# Nanobody substitutions against a DUF3168 domain-containing protein

A glutamine, its polar side chain neighbouring valines, leucines and tyrosines, stands out at the binding site of this DUF3168 domain-containing protein from Mycoplasmatota. All structures and outcomes below were computed, and none was measured experimentally.

Target, possibly one domain of the protein: MGTKERLTYVYGLLNQVLPGHVHYALYVTDNAEPPFIVYQELSKNPKIYADDSYLVKQVTIQITLVTKTKDTTIESSLEEVLQNAGIDFRMISEYSVIDTGIYRVYEIKMEEIKNEQ

Starting nanobody: DVQLVESGGGSVQAGGSLRLSCAASGKTLRDYSVGWFRQAPGKEREGVAAGNFDAGRTYYADSVKGRFTVSLDNAENTVYLQMNSLKPEDTALYYCAAGMMAVLKGKIVPINAYWGQGTQVTVSS

Modelled complex:
């Protein structure tokens, strides 16, 4: 799965949680009122090699859920969607920003197999 | 995890140019969105430029558009802010940040970002 297909797939999953309120990083949006989700692919790291090249890369995507107040229903919906898709995830931080809301940050790991582009 | 060190600040007359550098250790900047922020005394910190160089995306605040350019030197693991046609209102402490960046209602919003300690830019009239 190449980068375009992967990001489209992840968008589709996140859009189940908050339809119409999912944004890729560095994209300009007028609909910035919580709740919303922002995501960004951070890195691809070679994981498995054959000869002088890689066969599998590990891809890290950061997903941030922003809510006005702590909302465990949305959090559970997001985590369930990722679990049902078989995506490894972990919550790496959660913090509040006065006058904005709660930022809950997840990292997910996905694999890219060289020959499946 | 990531240490960011800004340099290149200084004093310049209005209309002049400066290039700020943000060198990183510990992590590869190409893997992050990188942003430049500034704070003048008594003002809120504001984002002025950001780039996600792997995705080929950049964004500039209206106040600096056309005058500032953000770029990455991947070999030196350094992000630059080229500042041209400087104005006295550009006087501020400039910070770089690396992490996730979004542009929401025209504001550059850093998310879970690492920060440098800043470099001073002073523009005299």
């Amino acid at each position: 799965m190449g980068t375009k297909e992967r990001l489209t797939y992840v968008y589709g999953l996140l859009n189940q949680v908050l339809p119409g309120h999912v944004h890729y990083a560095l994209y300009v949006t007028d609909n910035a009122e919580p709740p919303f989700i922002v995501y960004q692919e951070l890195s691809k790291n070679p994981k498995i090699y054959a000869d002088d090249s890689y066969l599998v890369k590990q891809v890290t995507i950061q997903i941030t859920l922003v809510t006005k107040t702590k909302d465990t229903t949305i959090e559970s919906s997001l985590e369930e969607v990722l679990q049902n898709a078989g995506i490894d995830f972990r919550m790496i931080s959660e913090y509040s920003v006065i006058d904005t809301g709660i930022y809950r940050v997840y990292e997910i790991k996905m694999e890219e197999i060289k020959n499946e582009q | 995890d990531v240490q960011l060190v800004e340099s290149g600040g200084g004093s310049v007359q209005a209309g002049g140019s400066l290039r700020l550098s943000c060198a990183a250790s510990g992590k590869t900047l190409r893997d992050y969105s990188v942003g430049w922020f500034r704070q003048a005394p008594g003002k809120e910190r504001e984002g002025v430029a950001a780039g996600n160089f792997d995705a080929g995306r950049t964004y500039y605040a209206d106040s600096v558009k056309g005058r500032f350019t953000v770029s990455l030197d991947n070999a030196e693991n350094t992000v630059y802010l080229q500042m041209n046609s400087l104005k006295p209102e550009d006087t501020a402490l400039y910070y770089c940040a690396a992490g996730m960046m979004a542009v929401l209602k025209g504001k550059i919003v850093p998310i879970n970002a690492y920060w440098g300690q800043g470099t001073q830019v002073t523009v005299s009239s």

That glutamine is the target's Q40. Numbering is sequential along each chain and follows no antibody scheme. Every substitution was made in the binder, on the best design so far, and judged against that design.

## 1. N112S

N112S came out behind the starting design in the prediction. The CDR3 asparagine had hydrogen-bonded through its backbone to target Y95. Serine keeps that backbone, but the variant could not be placed confidently, leaving the cause unclear.

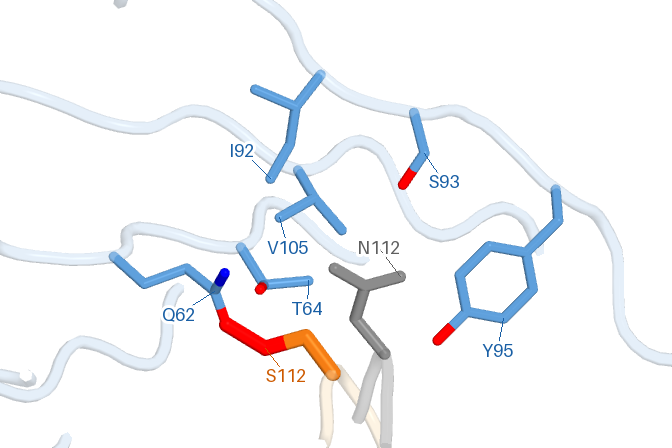
N112S near target Y95 and S93, with the old side chain gray, the new one orange and target residues blue. In every panel, a dashed line is a polar contact in that particular model; only those that persist from model to model count as bonds in the text.

## 2. M100L

With M100L, the prediction fell far behind. In CDR3, M100 had lain against target V38, Y39, Q40 and Q62. No reliable pose emerged with leucine, which is also hydrophobic but may lack methionine's reach and flexibility.

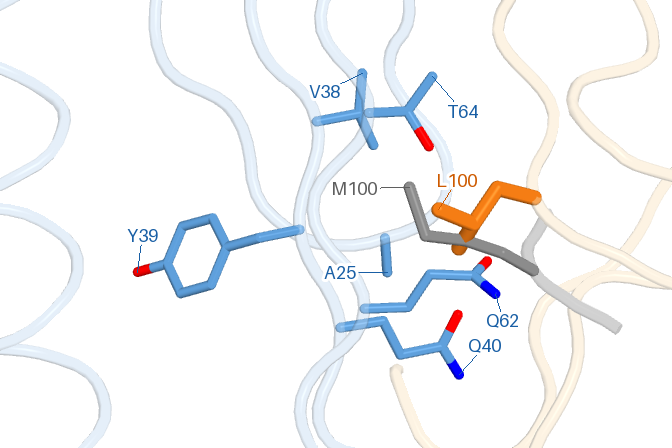
M100L beside target V38, Y39, Q40 and Q62.

## 3. N112D

N112D was predicted to trail the start. Aspartate nearly matches asparagine in shape but adds a negative charge near target Y95. The pose was too uncertain to show whether the backbone hydrogen bond survived.

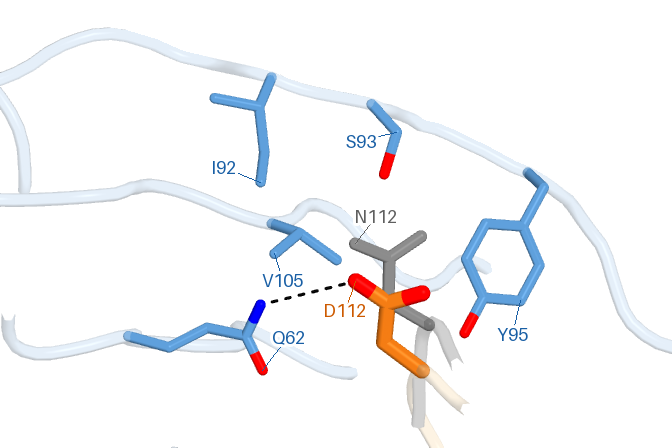
N112D with target Q62, S93 and Y95.

## 4. N112F

The N112F variant also came out behind, without a dependable pose. Small, acidic and aromatic replacements had all fared worse, suggesting that asparagine helps shape the loop near target Y95, although its backbone bond alone does not explain the preference.

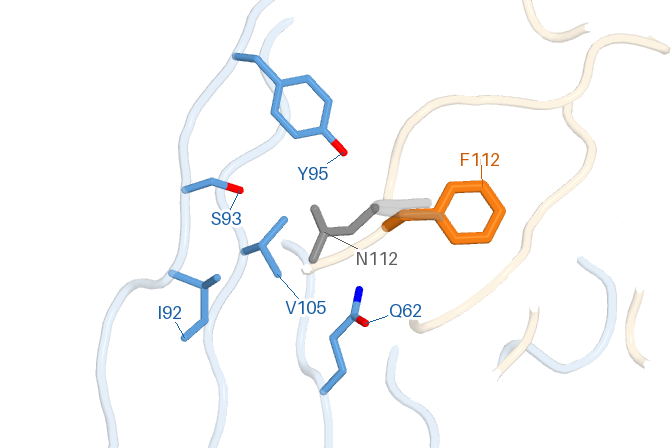
N112F near target I92, Y95 and V105.

## 5. D31I

D31I put the design far behind in the prediction. The CDR1 aspartate had rested against target L42. Isoleucine would seem a natural partner for leucine, yet no trustworthy complex was modelled, and the earlier contact does not account for the drop.

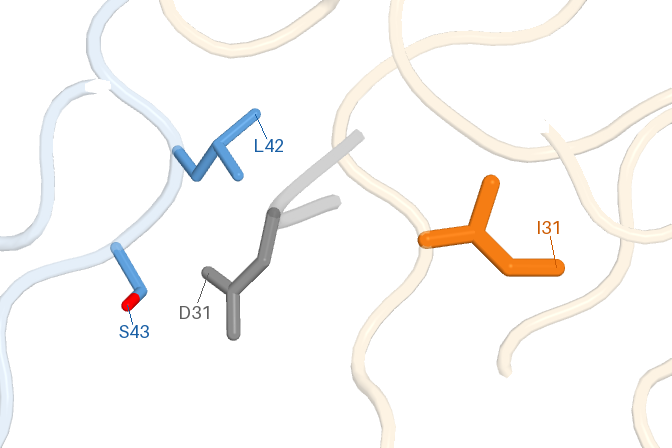
D31I by target L42 and S43, with the variant laid onto the earlier design's pose.

## 6. V103S and I111T

Together, V103S and I111T came out far behind. In CDR3, V103 had touched target V28 and paired backbones with target T29, while I111 lay against target T64 and Y103. Smaller, polar side chains probably gave up useful hydrophobic contact, but the pose was unresolved and neither substitution was tested alone.

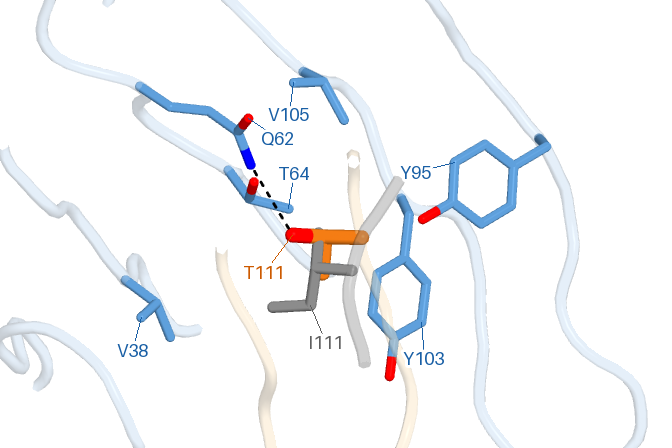
I111T among target T64, Y95 and Y103.

## 7. R57I and M101I

The prediction placed R57I with M101I behind the start. Both R57 in CDR2 and M101 in CDR3 had leaned on target L26, with M101 also bonding to it backbone to backbone. Branched isoleucine might fit poorly where a flexible chain had been, though the uncertain pose implicated neither position in particular.

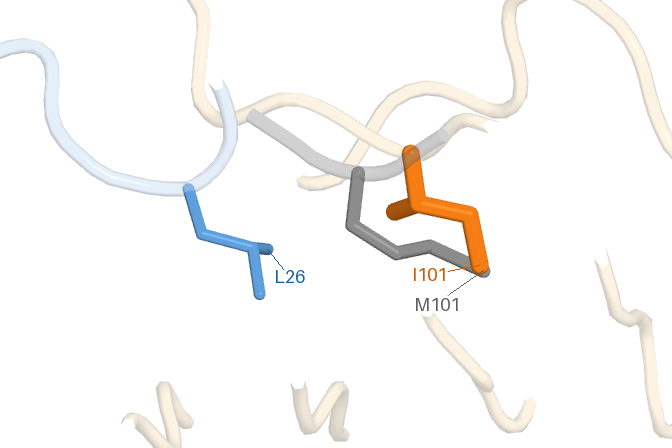
M101I next to target L26.

## 8. M100Y

M100Y came out behind, though by less than M100L, and again lacked a credible pose. With both a branched chain and a ring disfavored, methionine's slender shape seemed the better fit along target V38, Y39 and Q40.

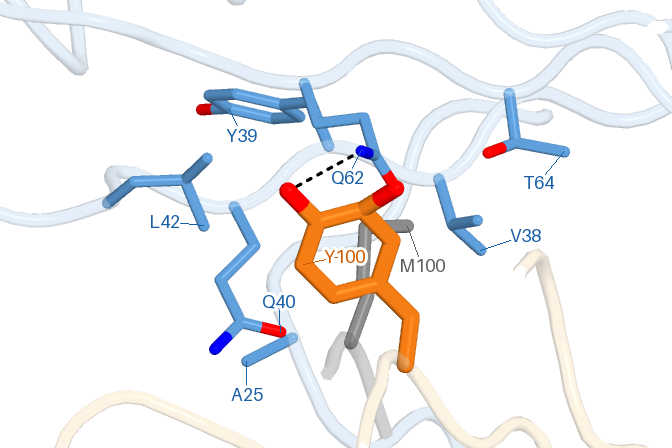
M100Y near target V38, Q40 and Q62.

## 9. R57V and Y59W

Combining R57V and Y59W left the variant far behind in the prediction. These CDR2 positions had covered target L26 and V28, respectively. One side chain lost length and charge while the other grew, and without a settled pose their effects could not be separated.

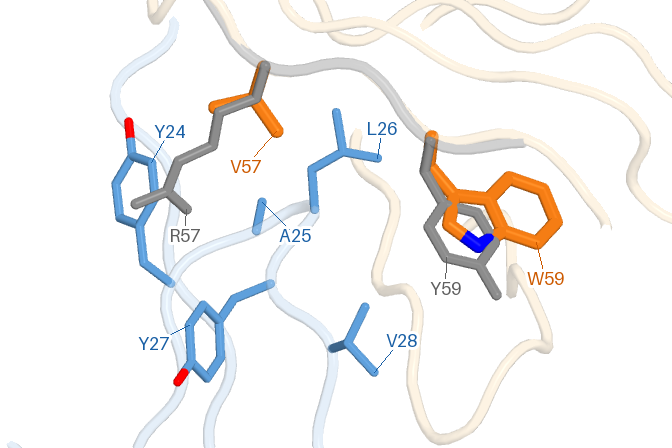
R57V and Y59W by target L26 and V28, with the variant laid onto the earlier design's pose.

## 10. R57S and I111Y

R57S with I111Y likewise fell far behind, and its placement was unreliable. Serine may have been too short to cover target L26 as arginine had, or tyrosine too bulky for isoleucine's place against target T64 and Y103.

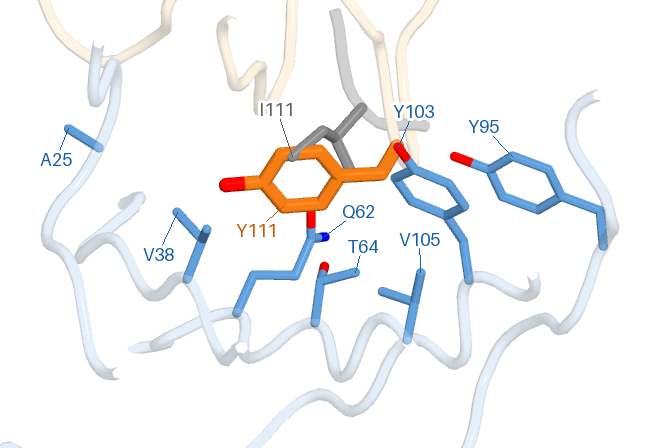
I111Y beside target T64, Y95 and Y103.

## 11. K105N

K105N came out ahead in the prediction and became the best design so far. The CDR3 lysine had formed a salt bridge with target E33. Asparagine gave that up, kept the backbone pairing with target T29, and added hydrogen bonds to the backbone of target N31 and A32. A short amide apparently suited this target loop better than a long, charged chain.

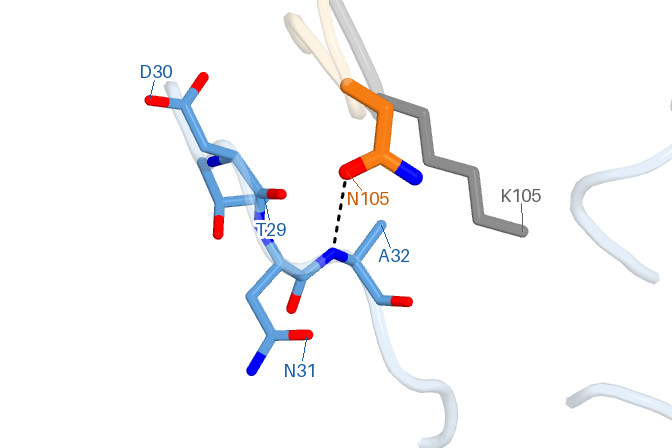
K105N at target T29, D30, N31 and A32, with the old binder laid onto the new pose.

## 12. R57E and A102I

Adding R57E and A102I moved the prediction ahead of the K105N design, and both were carried forward. In CDR3, A102 had only grazed target L26 and Y27, whereas isoleucine nestled against target Y27, V38 and Y103, plausibly filling a hydrophobic hollow.

R57 had touched target L26 and hydrogen-bonded to the backbone of target Y24 and L26; glutamate retained only a bond to the L26 backbone. Elsewhere, binder S33 replaced binder D31 as a hydrogen-bond partner of target Q40, and binder N52 bonded to the backbone of target A25. Binder L104 lost touch with target Y27 and T100. The gain belonged to the pair, since neither substitution was made alone.

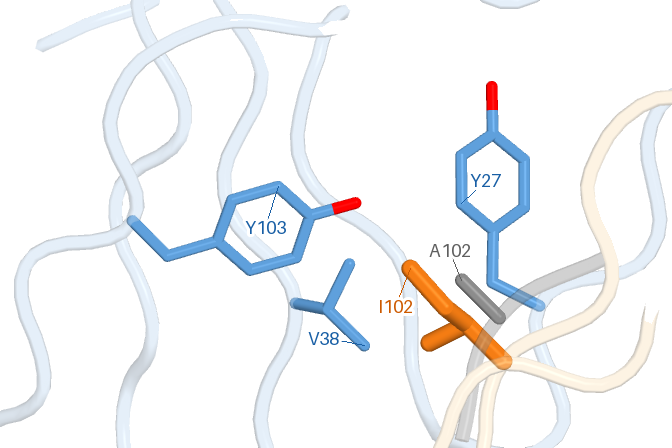
A102I among target Y27, V38 and Y103.

## 13. D31L

D31L came out behind the best design so far. Leucine kept aspartate's contacts with target L42 and S43 and added a backbone hydrogen bond to target Q40, while binder N52 switched its bond from target A25 to Q40. These shifts do not clearly explain the result. Since isoleucine had also lost ground, the position may be exposed enough to prefer a polar side chain.

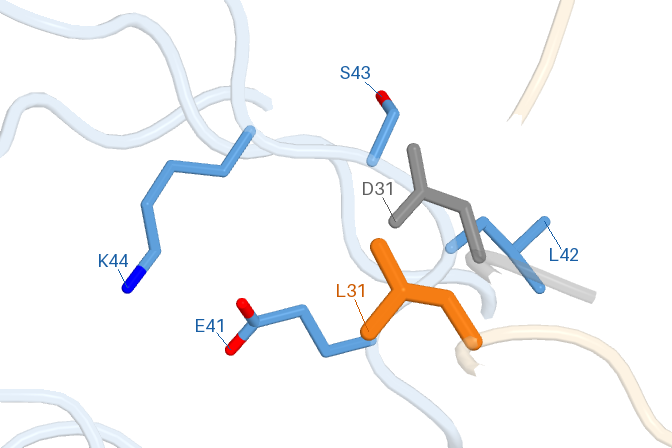
D31L alongside target L42 and S43.

## 14. S33Q and Y59W

The pairing of S33Q and Y59W finished behind in the prediction. In CDR1, glutamine preserved serine's hydrogen bond to target Q40 and added packing against target A25, L26 and Q40. Tryptophan rested on target V28, as tyrosine had. Binder E57, however, lost its bond to the target L26 backbone, perhaps because one or both larger side chains displaced it.

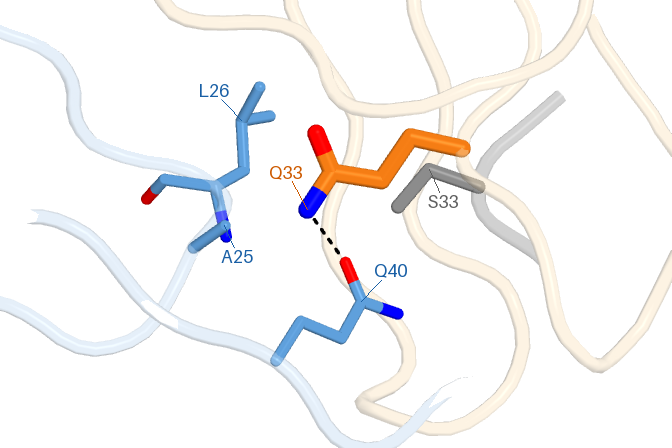
S33Q with target A25, L26 and Q40.

## 15. S33L

S33L fell far behind in the prediction. Leucine touched target Q40 but could not replace serine's hydrogen bond, and binder E57 again let go of target L26. Both position 33 variants were consistent with limited room here, and the steeper fall with leucine suggested that Q40 needs a polar partner.

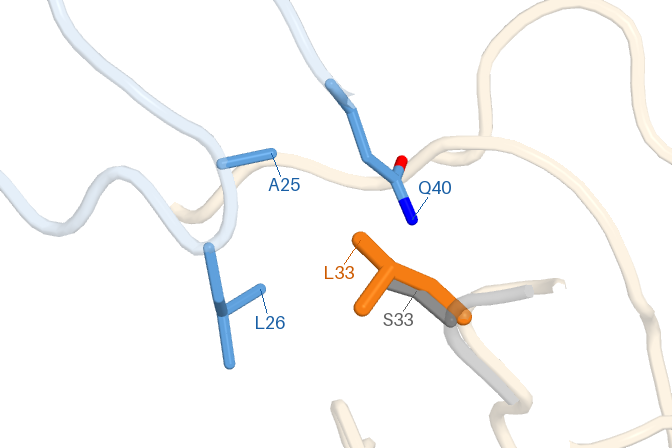
S33L near target A25, L26 and Q40.

## 16. I102V

Trimming the side chain with I102V left the design behind in the prediction. Valine kept target V38 and picked up target F36, but no longer reached target Y27 or Y103. Binder N52 also lost its bond to target A25. This single change supported the inference that isoleucine's extra carbon helps span the hollow between the tyrosines.

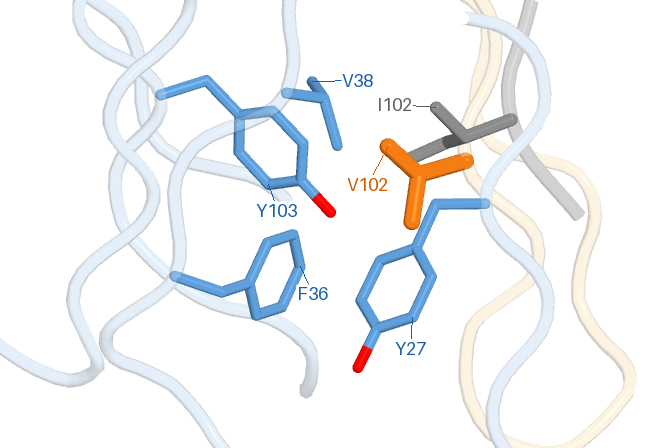
I102V among target Y27, F36, V38 and Y103.

## What the predictions favor at this site

The best design overall carried R57E, A102I and K105N. It came out far ahead of the start in the prediction, with a moderately confident interface.

Final nanobody: DVQLVESGGGSVQAGGSLRLSCAASGKTLRDYSVGWFRQAPGKEREGVAAGNFDAGETYYADSVKGRFTVSLDNAENTVYLQMNSLKPEDTALYYCAAGMMIVLNGKIVPINAYWGQGTQVTVSS

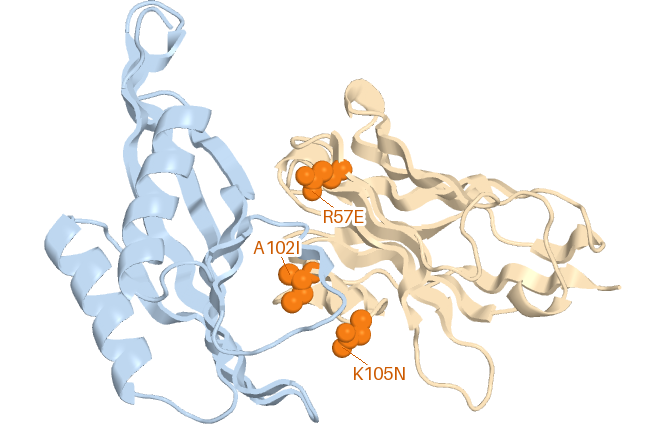
The whole final complex, with the target pale blue, the binder pale orange and side chains that differ from the start as orange spheres.

The predictions favor an interface carried mainly by CDR3. On the binder, they call for flexible M100 along target V38 to Q40, I102 between target Y27, V38 and Y103, and neutral, polar N105 at the target loop following T29. Binder V103 paired backbones with target Y27 and T29, and binder I111 covered target T64 and Y103. Both appear worth keeping hydrophobic, though they were changed only in pairs.

Around that core, the predictions favor binder S33 as a small hydrogen-bonding partner for target Q40, binder D31 by target L42, and binder Y59 on target V28. Binder E57 bonded to the target L26 backbone, but its separate benefit remained unproven. The binder changes to avoid are aliphatic replacements at 31, larger side chains at 33, leucine or tyrosine at 100, a shorter chain at 102, and serine, aspartate or phenylalanine at 112.